Minibinder mutations against a Thermoanaerobaculum SCP2 domain

The binder covered a mostly helical patch on an SCP2 domain-containing protein from Thermoanaerobaculum, where phenylalanine, methionine and valine side chains lay among small and polar residues. Nothing was tested at the bench, so all structures and effects on binding here are model predictions.

Target sequence: MELAKLFSQEGGEALRAAINAQERWQKEAAGWTAALGLVVEQSAGSQALLVKLENGTCQEVRPVAEAELEHADFVLRGSESLWRGILSGQVDPVGAVFMGKLKVARGNVMALSARTGAARLLLETAKGVLEGLA

Starting sequence of the 94-residue minibinder: SEKERIVVRNLELYVEKGLRIIERAAEEYGAKSPRVLRAAEELKREAEILLDPVLEWMKREFGDDEEKRRRAEEAKRRILSAVEERIREIARRS

Co-folded model of the target and the binder:
Amino acid sequence: MELAKLFSQEGGEALRAAINAQERWQKEAAGWTAALGLVVEQSAGSQALLVKLENGTCQEVRPVAEAELEHADFVLRGSESLWRGILSGQVDPVGAVFMGKLKVARGNVMALSARTGAARLLLETAKGVLEGLA
Amino acid sequence: SEKERIVVRNLELYVEKGLRIIERAAEEYGAKSPRVLRAAEELKREAEILLDPVLEWMKREFGDDEEKRRRAEEAKRRILSAVEERIREIARRS
């Protein structure tokens, strides 16, 4: 339920602004250019968020149809309950990938290895944004 | 433990996917092309960066003892050795 607030135009813009304001992000994401997709599986389809990074700056975060992610560099796909666990801080996303629970539907996991700190910070920031939208 | 084996196996599968991408690029562009050589070096570095944090995470989540540490170090050595050998094999196919 609450995930829909993050996977919205308002939630996306809040995340974009919040992550760019993080001093740690400038270090973790330095030089990183990538398009990321976050996909939540639901009983009646999916919700997806596109995150566009350009040279360490988050340029855009917005809800998209899953089909719009065909050109993303990385797509992370998981159940709604998994994403709630990740965004609550109860589930480590790296562990979820290696347990096979969070699927890398697009992209090479090894290419994300140098950016795990940035990825974690993005998800931590998304948790804070989601809590603020309540 | 079963969870340890799942994590190690998935790690191996992800590394294998990376190696296959390099193999396909070597077939298309030539094994000695700058693009393929750079991709191979990047994969080696990416594997090295990833293995220690994943294995440390396993210790926290599944428990830590001497036998588990030994198995984790073996898995690390095996995976890095396989990456190195596979990259050398790709280079020989040119």

At the start, the binder's first two helices lay across the target's Phe98, Met99 and Met110, reaching Asp92 on one side and Ser113 and Ala114 on the other. Each mutant was made from the baseline, the best design up to that point, and compared with it. Mutated positions always belong to the binder.

Mutant 1. Asparagine 10 went to lysine, glutamate 46 to alanine and isoleucine 49 to tyrosine. Asn10 had hydrogen-bonded to the backbone of target Phe98, Glu46 had met target Met110 and Ser113, and Ile49 had rested on target Ser113 and Ala114. Against the baseline, predicted binding favored the baseline by a wide margin. The mutant could not be placed reliably, and the damage could not be traced to any one mutation.

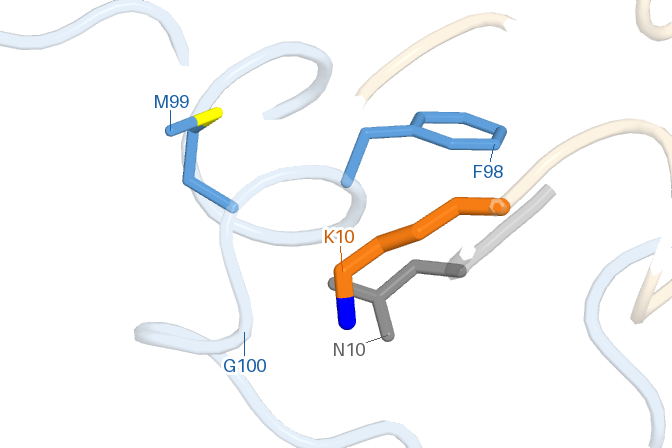
Asparagine 10 to lysine near target Phe98, Met99 and Gly100, with the old side chain gray, the new one orange and target residues blue. Only one of the repeated predictions is pictured each time, with dashes for its possible hydrogen bonds; the discussion ignores those that don't recur across predictions.

Mutant 2. Tryptophan 57, in the second helix, became phenylalanine. Its large ring had covered target Asp92, Gly95 and Met99. On this prediction, the mutation would make binding stronger. Phe57 kept the same neighbors, although hydrogen bonds from binder Tyr14 and Glu46 disappeared. The smaller, wholly nonpolar ring may have fitted more comfortably, but the contacts did not explain the gain. This mutant became the baseline.

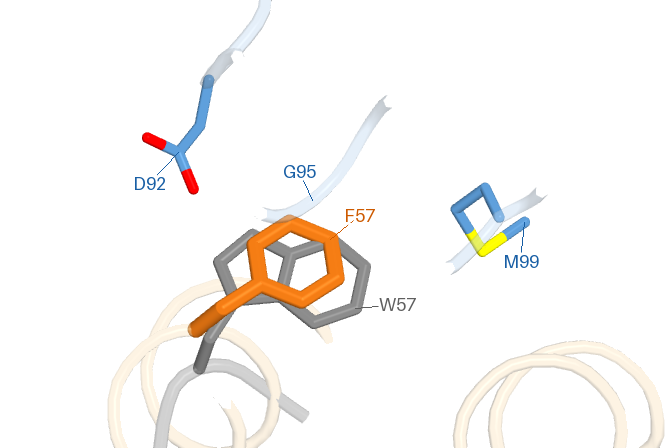
Tryptophan 57 to phenylalanine beside target Asp92, Gly95 and Met99.

Mutant 3. The mutations were lysine 3 to glutamate, isoleucine 6 to valine and asparagine 10 to glutamate. Lys3 and Ile6 had leaned on target Met99, next to Asn10's bond with target Phe98. Should the binder carry these, its affinity was predicted to fall sharply. No dependable complex emerged. Glutamate's charged side chain cannot donate a hydrogen bond as asparagine's amide can, which may have contributed.

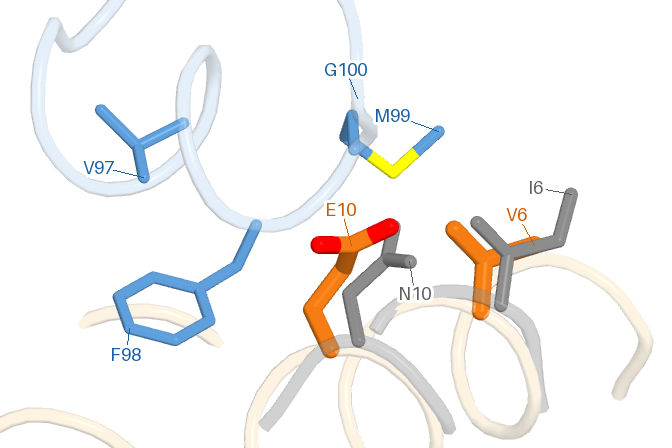
Asparagine 10 to glutamate and isoleucine 6 to valine, overlaid on the baseline's pose near target Val97, Phe98 and Met99.

Mutant 4. This combined valine 15 to alanine, leucine 43 to isoleucine, glutamate 46 to leucine and phenylalanine 57 to tyrosine. The first three had surrounded target Met110, while Phe57 lay over target Asp92, Gly95 and Met99. The computed outcome was a large loss of binding. The mutant's position was uncertain, so disturbance around Met110 could not be separated from the added hydroxyl at 57.

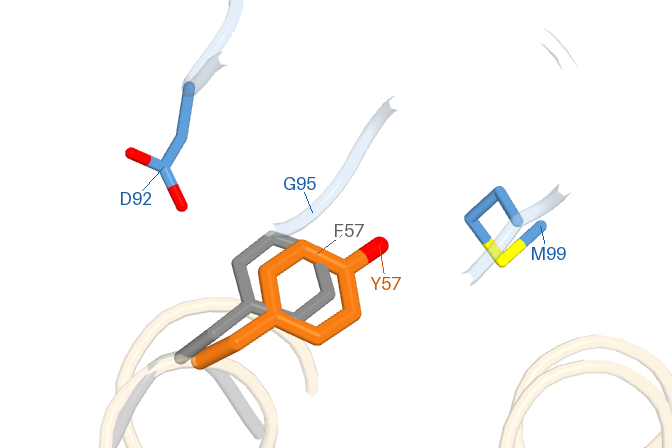
Phenylalanine 57 to tyrosine beside target Asp92, Gly95 and Met99.

Mutant 5. Lysine 3 became arginine, isoleucine 6 lysine, tyrosine 14 phenylalanine and arginine 60 histidine. Lys3 and Ile6 had touched target Met99, and Tyr14 target Val97, Phe98 and Val109. Arg60 had formed a salt bridge with target Asp92 while lying near the like-charged target Arg120. In modelled binding, the advantage went to the baseline. Arg3 stayed on Met99, Lys6 bonded to its backbone and Phe14 added target Met110. However, His60 made no lasting contact and binder Ile21 left target Asn108. Losing the salt bridge may have outweighed the additions.

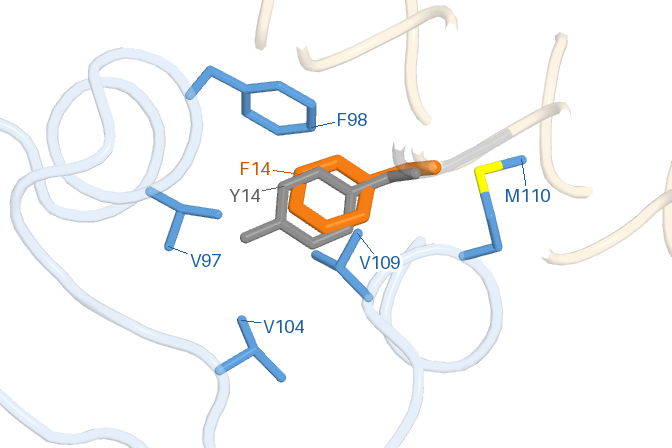
Tyrosine 14 to phenylalanine among target Val97, Phe98, Val109 and Met110.

Mutant 6. The mutations were tyrosine 14 to aspartate, isoleucine 49 to tyrosine, proline 53 to methionine and phenylalanine 57 to serine. Tyr14 and Phe57 had flanked target Phe98 and Met99, Ile49 had met target Ser113, and Pro53 had grazed target Val94, Thr116 and Arg120. By this prediction, the set would make binding much weaker. No reliable arrangement was found. Trading both aromatic rings for short polar groups probably removed much of the hydrophobic contact.

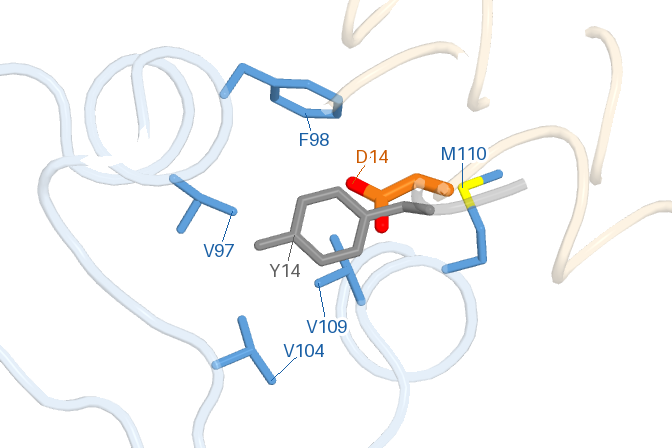
Tyrosine 14 to aspartate among target Val97, Phe98, Val109 and Met110.

Mutant 7. Isoleucine 6 went to alanine, leucine 11 to isoleucine and leucine 43 to aspartate. These had touched target Met99, Phe98 and Met110, respectively. With these mutations, affinity was expected to fall. Ile11 retained Phe98, but Ala6 lost steady contact and Asp43 only brushed Met110. Binder Asn10 and Tyr14 gained hydrogen bonds to the target backbone while giving up their packing against Phe98. Thinner nonpolar cover, or a charge beside Met110, could account for the loss.

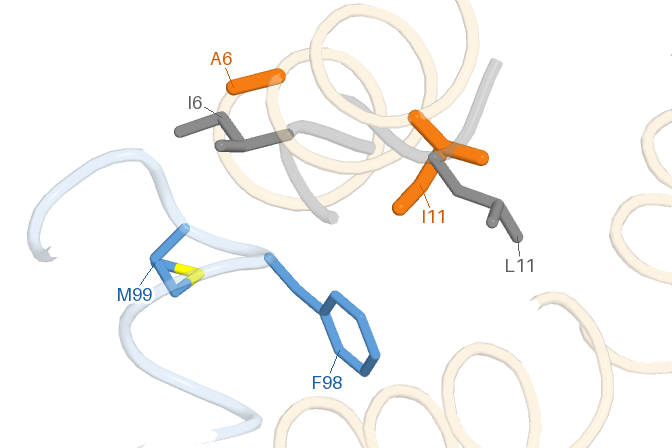
Leucine 11 to isoleucine and isoleucine 6 to alanine near target Phe98 and Met99.

Mutant 8. Phenylalanine 62, which had just reached target Met99, became leucine. The predicted outcome was a loss of binding. Leu62 had no persistent target contact, though binder Tyr14 regained its bond to the backbone of target Val97. So faint a contact explained little, and the ring may also have supported the binder's own fold.

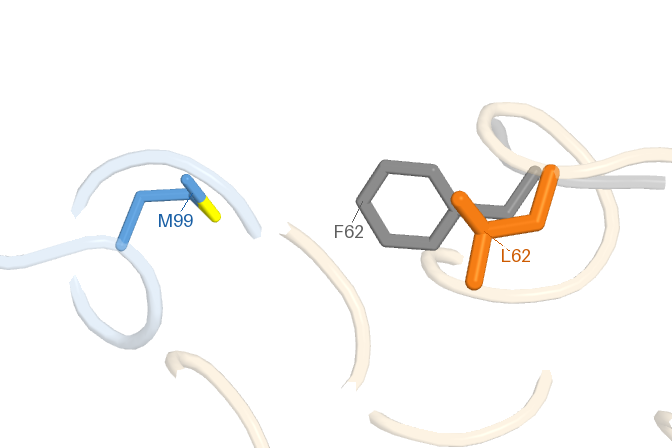
Phenylalanine 62 to leucine near target Met99.

Mutant 9. This combined isoleucine 6 to leucine, isoleucine 22 to valine and leucine 43 to alanine. Ile6 had rested on target Met99 and Leu43 on target Met110, while Ile22 had no steady partner on the target. Compared with the baseline, the mutant had the advantage in predicted binding. Leu6 kept Met99, whereas Ala43 scarcely reached Met110 and binder Leu50 lost it. Binder Glu46 gained target Ala111 and a backbone hydrogen bond to target Ser113, and binder Ile49 gained target Ala114. The second helix may have settled closer to these small residues, though no mutation was tested alone. All three were carried forward.

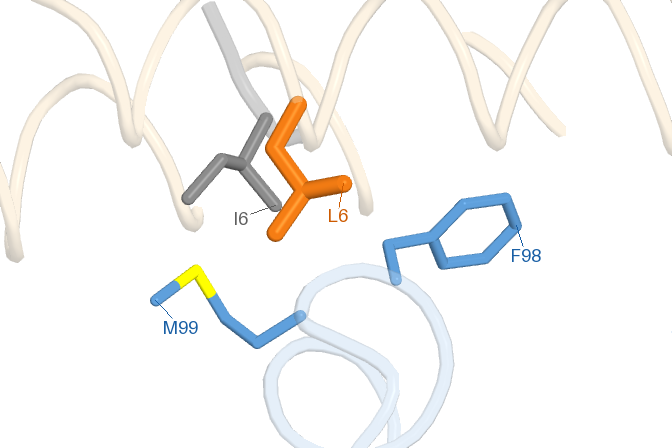
Isoleucine 6 to leucine near target Phe98 and Met99.

Mutant 10. Lysine 3 became glutamine, asparagine 10 serine, isoleucine 21 methionine and glutamate 46 lysine. On the target, the old residues had met Met99, Phe98, Asn108 and the Met110 to Ser113 stretch, respectively. As modelled, the set would make binding far weaker. The binder's placement was unresolved. Serine may have been too short to replace Asn10's hydrogen bond, but the charge reversal at 46 was another candidate.

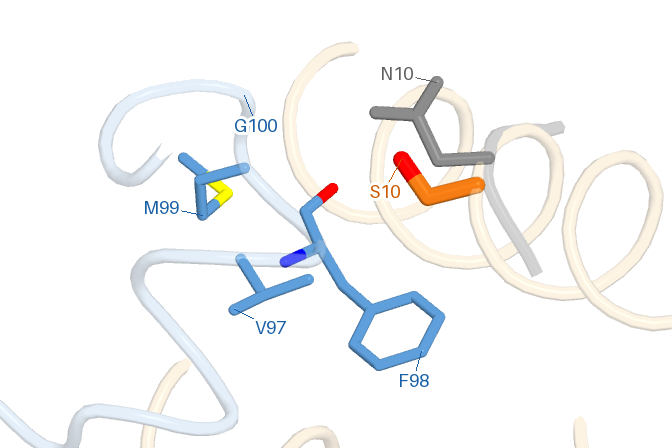
Asparagine 10 to serine, overlaid on the baseline's pose near target Val97, Phe98 and Met99.

Mutant 11. The mutations were lysine 3 to proline, glutamate 27 to arginine, proline 53 to leucine and alanine 82 to glycine. Lys3 had touched target Met99 and Pro53 had skimmed target Val94; the others made no steady contact. Should the binder carry these, its affinity was predicted to rise. Leu53 lay against target Phe98, Ser113 and Thr116, while Pro3 only grazed Met99. Binder Phe57 gained Phe98, Leu50 recovered target Met110 and Tyr14 bonded to target Val97, although the first helix gave up some packing on Phe98 and Met99. Leucine plausibly filled a gap and suited the helix better than proline, but its effect was not isolated. All four entered the baseline.

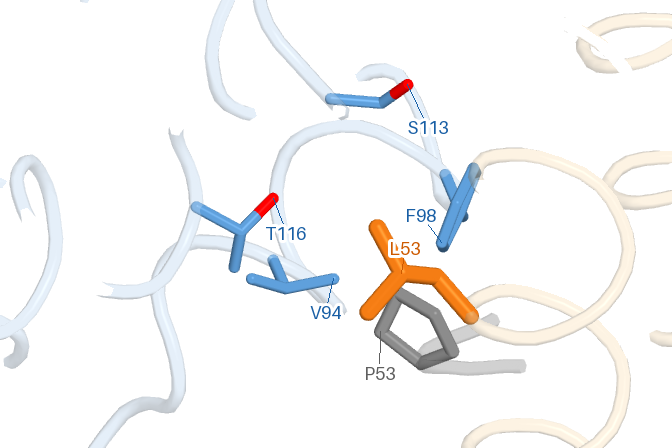
Proline 53 to leucine among target Val94, Phe98, Ser113 and Thr116.

Mutant 12. Leucine 6 went to isoleucine, tyrosine 14 to phenylalanine, leucine 53 to tyrosine and arginine 78 to methionine. Leu6 had brushed target Phe98 and Met99, Tyr14 had bonded to target Val97, and Leu53 had met target Phe98, Ser113 and Thr116. Arg78 had no stable target contact. The computed outcome was no real change in binding, and the baseline stayed. Ile6 sat against Met99, and Tyr53 kept only Thr116. Phe14 preserved the ring's packing without the hydrogen bond, suggesting that the hydroxyl was dispensable here.

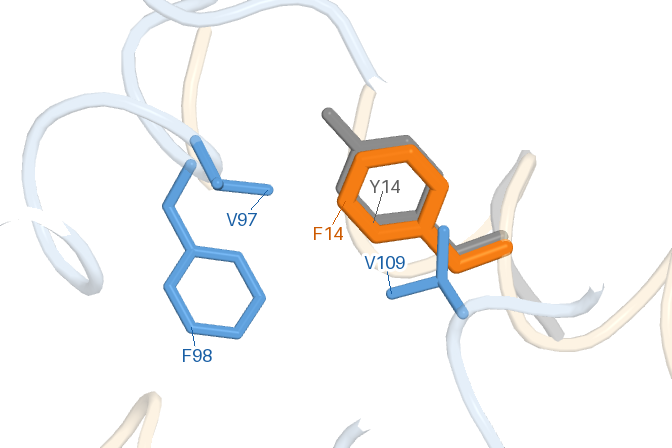
Tyrosine 14 to phenylalanine beside target Val97, Phe98 and Val109.

Mutant 13. Alanine 39, which had no regular contact with the target, became methionine. Against the baseline, predicted binding was a tie. The longer side chain found no partner either, which probably explained the result. It was not retained.

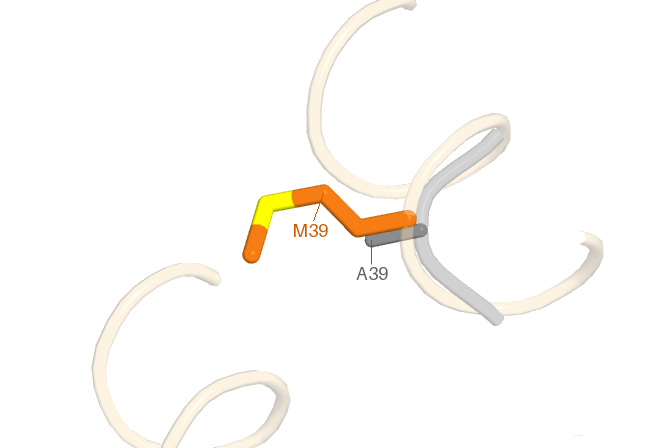
Alanine 39 to methionine, with no target residue near enough to draw.

Mutant 14. This combined tyrosine 14 to glutamine, leucine 19 to arginine and leucine 53 to phenylalanine. Tyr14 had covered target Val97, Phe98 and Val109, Leu19 had grazed target Met110, and Leu53 had met target Phe98, Ser113 and Thr116. On this prediction, the set would weaken binding greatly. No trustworthy complex formed. Since mutant 12 had accommodated a ring at 53, suspicion fell more on the missing ring at 14 or the new charge at 19.

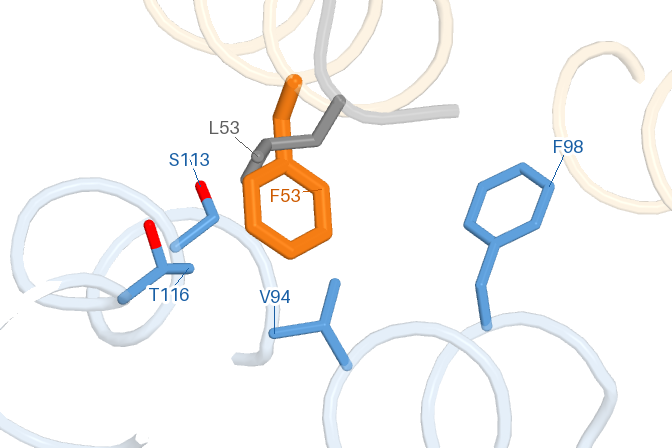
Leucine 53 to phenylalanine among target Val94, Phe98, Ser113 and Thr116.

Mutant 15. Tyrosine 14 became glutamine, glycine 18 alanine, glutamate 46 glutamine and leucine 53 tyrosine. Tyr14 and Leu53 had flanked target Phe98, Gly18 had skimmed target Asn108 and Met110, and Glu46 had met target Met110 and Ala111. With these mutations, affinity was expected to drop steeply. Gln14 kept Phe98 and target Val109 but lost target Val97. Ala18 and Gln46 touched Met110, and Tyr53 shifted to target Val94 and a hydrogen bond with target Asp92. The first helix gained packing elsewhere while the second lost some. Glutamine probably replaced the ring poorly, though it was never tested alone.

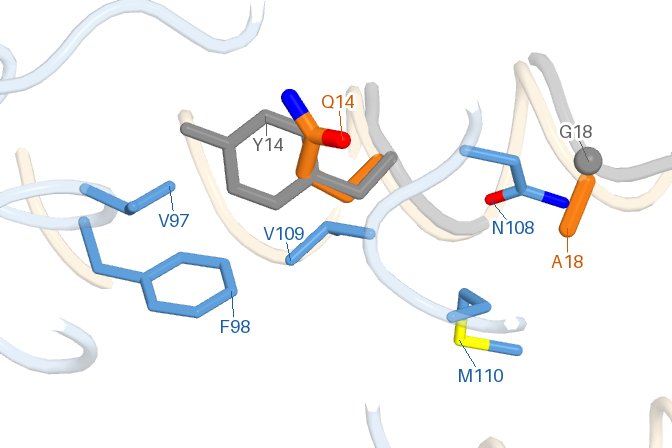
Tyrosine 14 to glutamine and glycine 18 to alanine near target Val97, Phe98, Asn108, Val109 and Met110.

Mutant 16. Valine 8, with no lasting target contact, became isoleucine. The modelled outcome was essentially unchanged binding. Ile8 also stayed clear of the target, so its extra carbon presumably had nothing to bury there. The baseline kept valine.

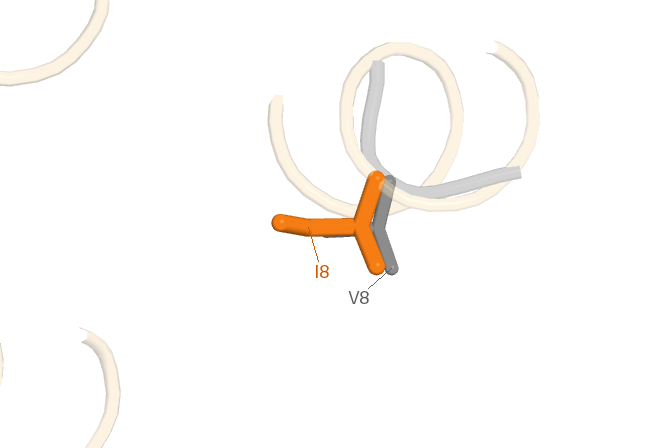
Valine 8 to isoleucine, with no target residue within drawing range.

Mutant 17. Asparagine 10, hydrogen-bonded to the backbone of target Phe98, became isoleucine. In predicted binding, the baseline held a large advantage. This mutation alone left the binder without a credible position. Isoleucine's side chain cannot hydrogen-bond, so it probably left a target backbone group unsatisfied. Loss of the amide could also explain mutants 1, 3 and 10.

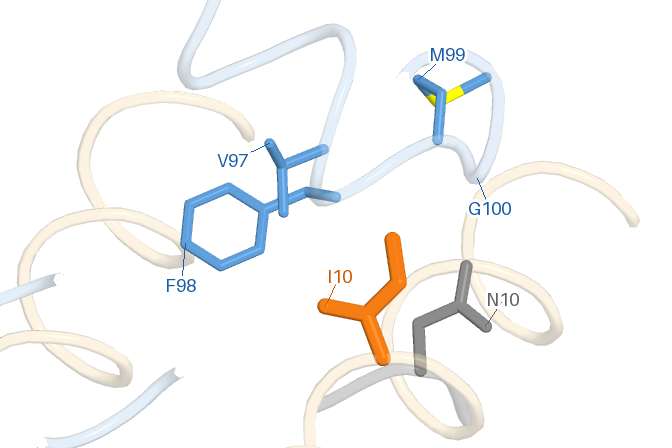
Asparagine 10 to isoleucine, overlaid on the baseline's pose near target Val97, Phe98 and Met99.

Mutant 18. Phenylalanine 57, which had rested on target Gly95, Phe98 and Met99, became leucine. By this prediction, binding would be about the same. Leu57 kept Gly95 and Phe98, binder Glu61 picked up Met99, and binder Tyr14 lost its hydrogen bond. A medium-sized nonpolar side chain apparently sufficed, but the baseline kept phenylalanine.

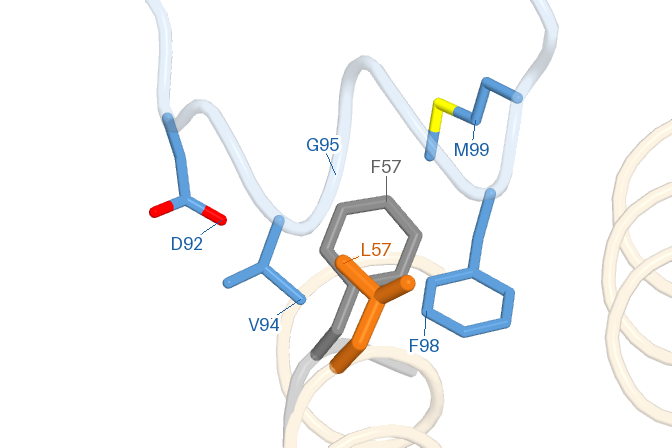
Phenylalanine 57 to leucine near target Gly95, Phe98 and Met99.

The best design was mutant 11, which also carried the mutations of mutants 2 and 9. It was predicted to bind far better than the start, with a confidently modelled interface.

Final sequence: SEPERLVVRNLELYVEKGLRIVERAAREYGAKSPRVLRAAEEAKREAEILLDLVLEFMKREFGDDEEKRRRAEEAKRRILSGVEERIREIARRS

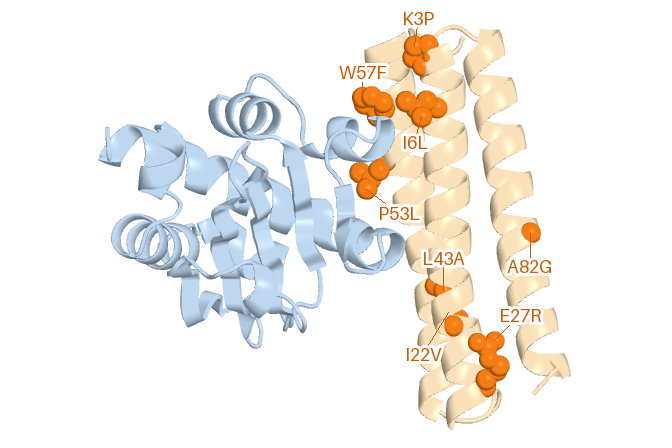
The final complex, with the target pale blue, the binder pale orange and side chains that differ from the start as orange spheres.

The predictions favored a nonpolar collar around target Phe98, formed by binder Val7, Tyr14, Leu50, Leu53, Val54 and Phe57, together with Asn10's hydrogen bond to that residue's backbone. Position 14 did best with an aromatic ring, its hydroxyl apparently optional. Position 57 preferred phenylalanine to tryptophan and accepted leucine. Leucine at 53 and alanine at 43 each arrived in a favorable combination. Binder Val15, Glu46 and Leu50 covered target Met110, and Ile49 lay over target Ser113 and Ala114.

The predictions argued most directly against replacing Asn10 or shrinking Phe62 to leucine. With less certainty, because other mutations came along, they disfavored nonaromatic polar residues at 14, polar ones at 57, aspartate at 43 and replacement of Glu46. Enlarging positions 8 and 39, outside the interface, brought no predicted benefit.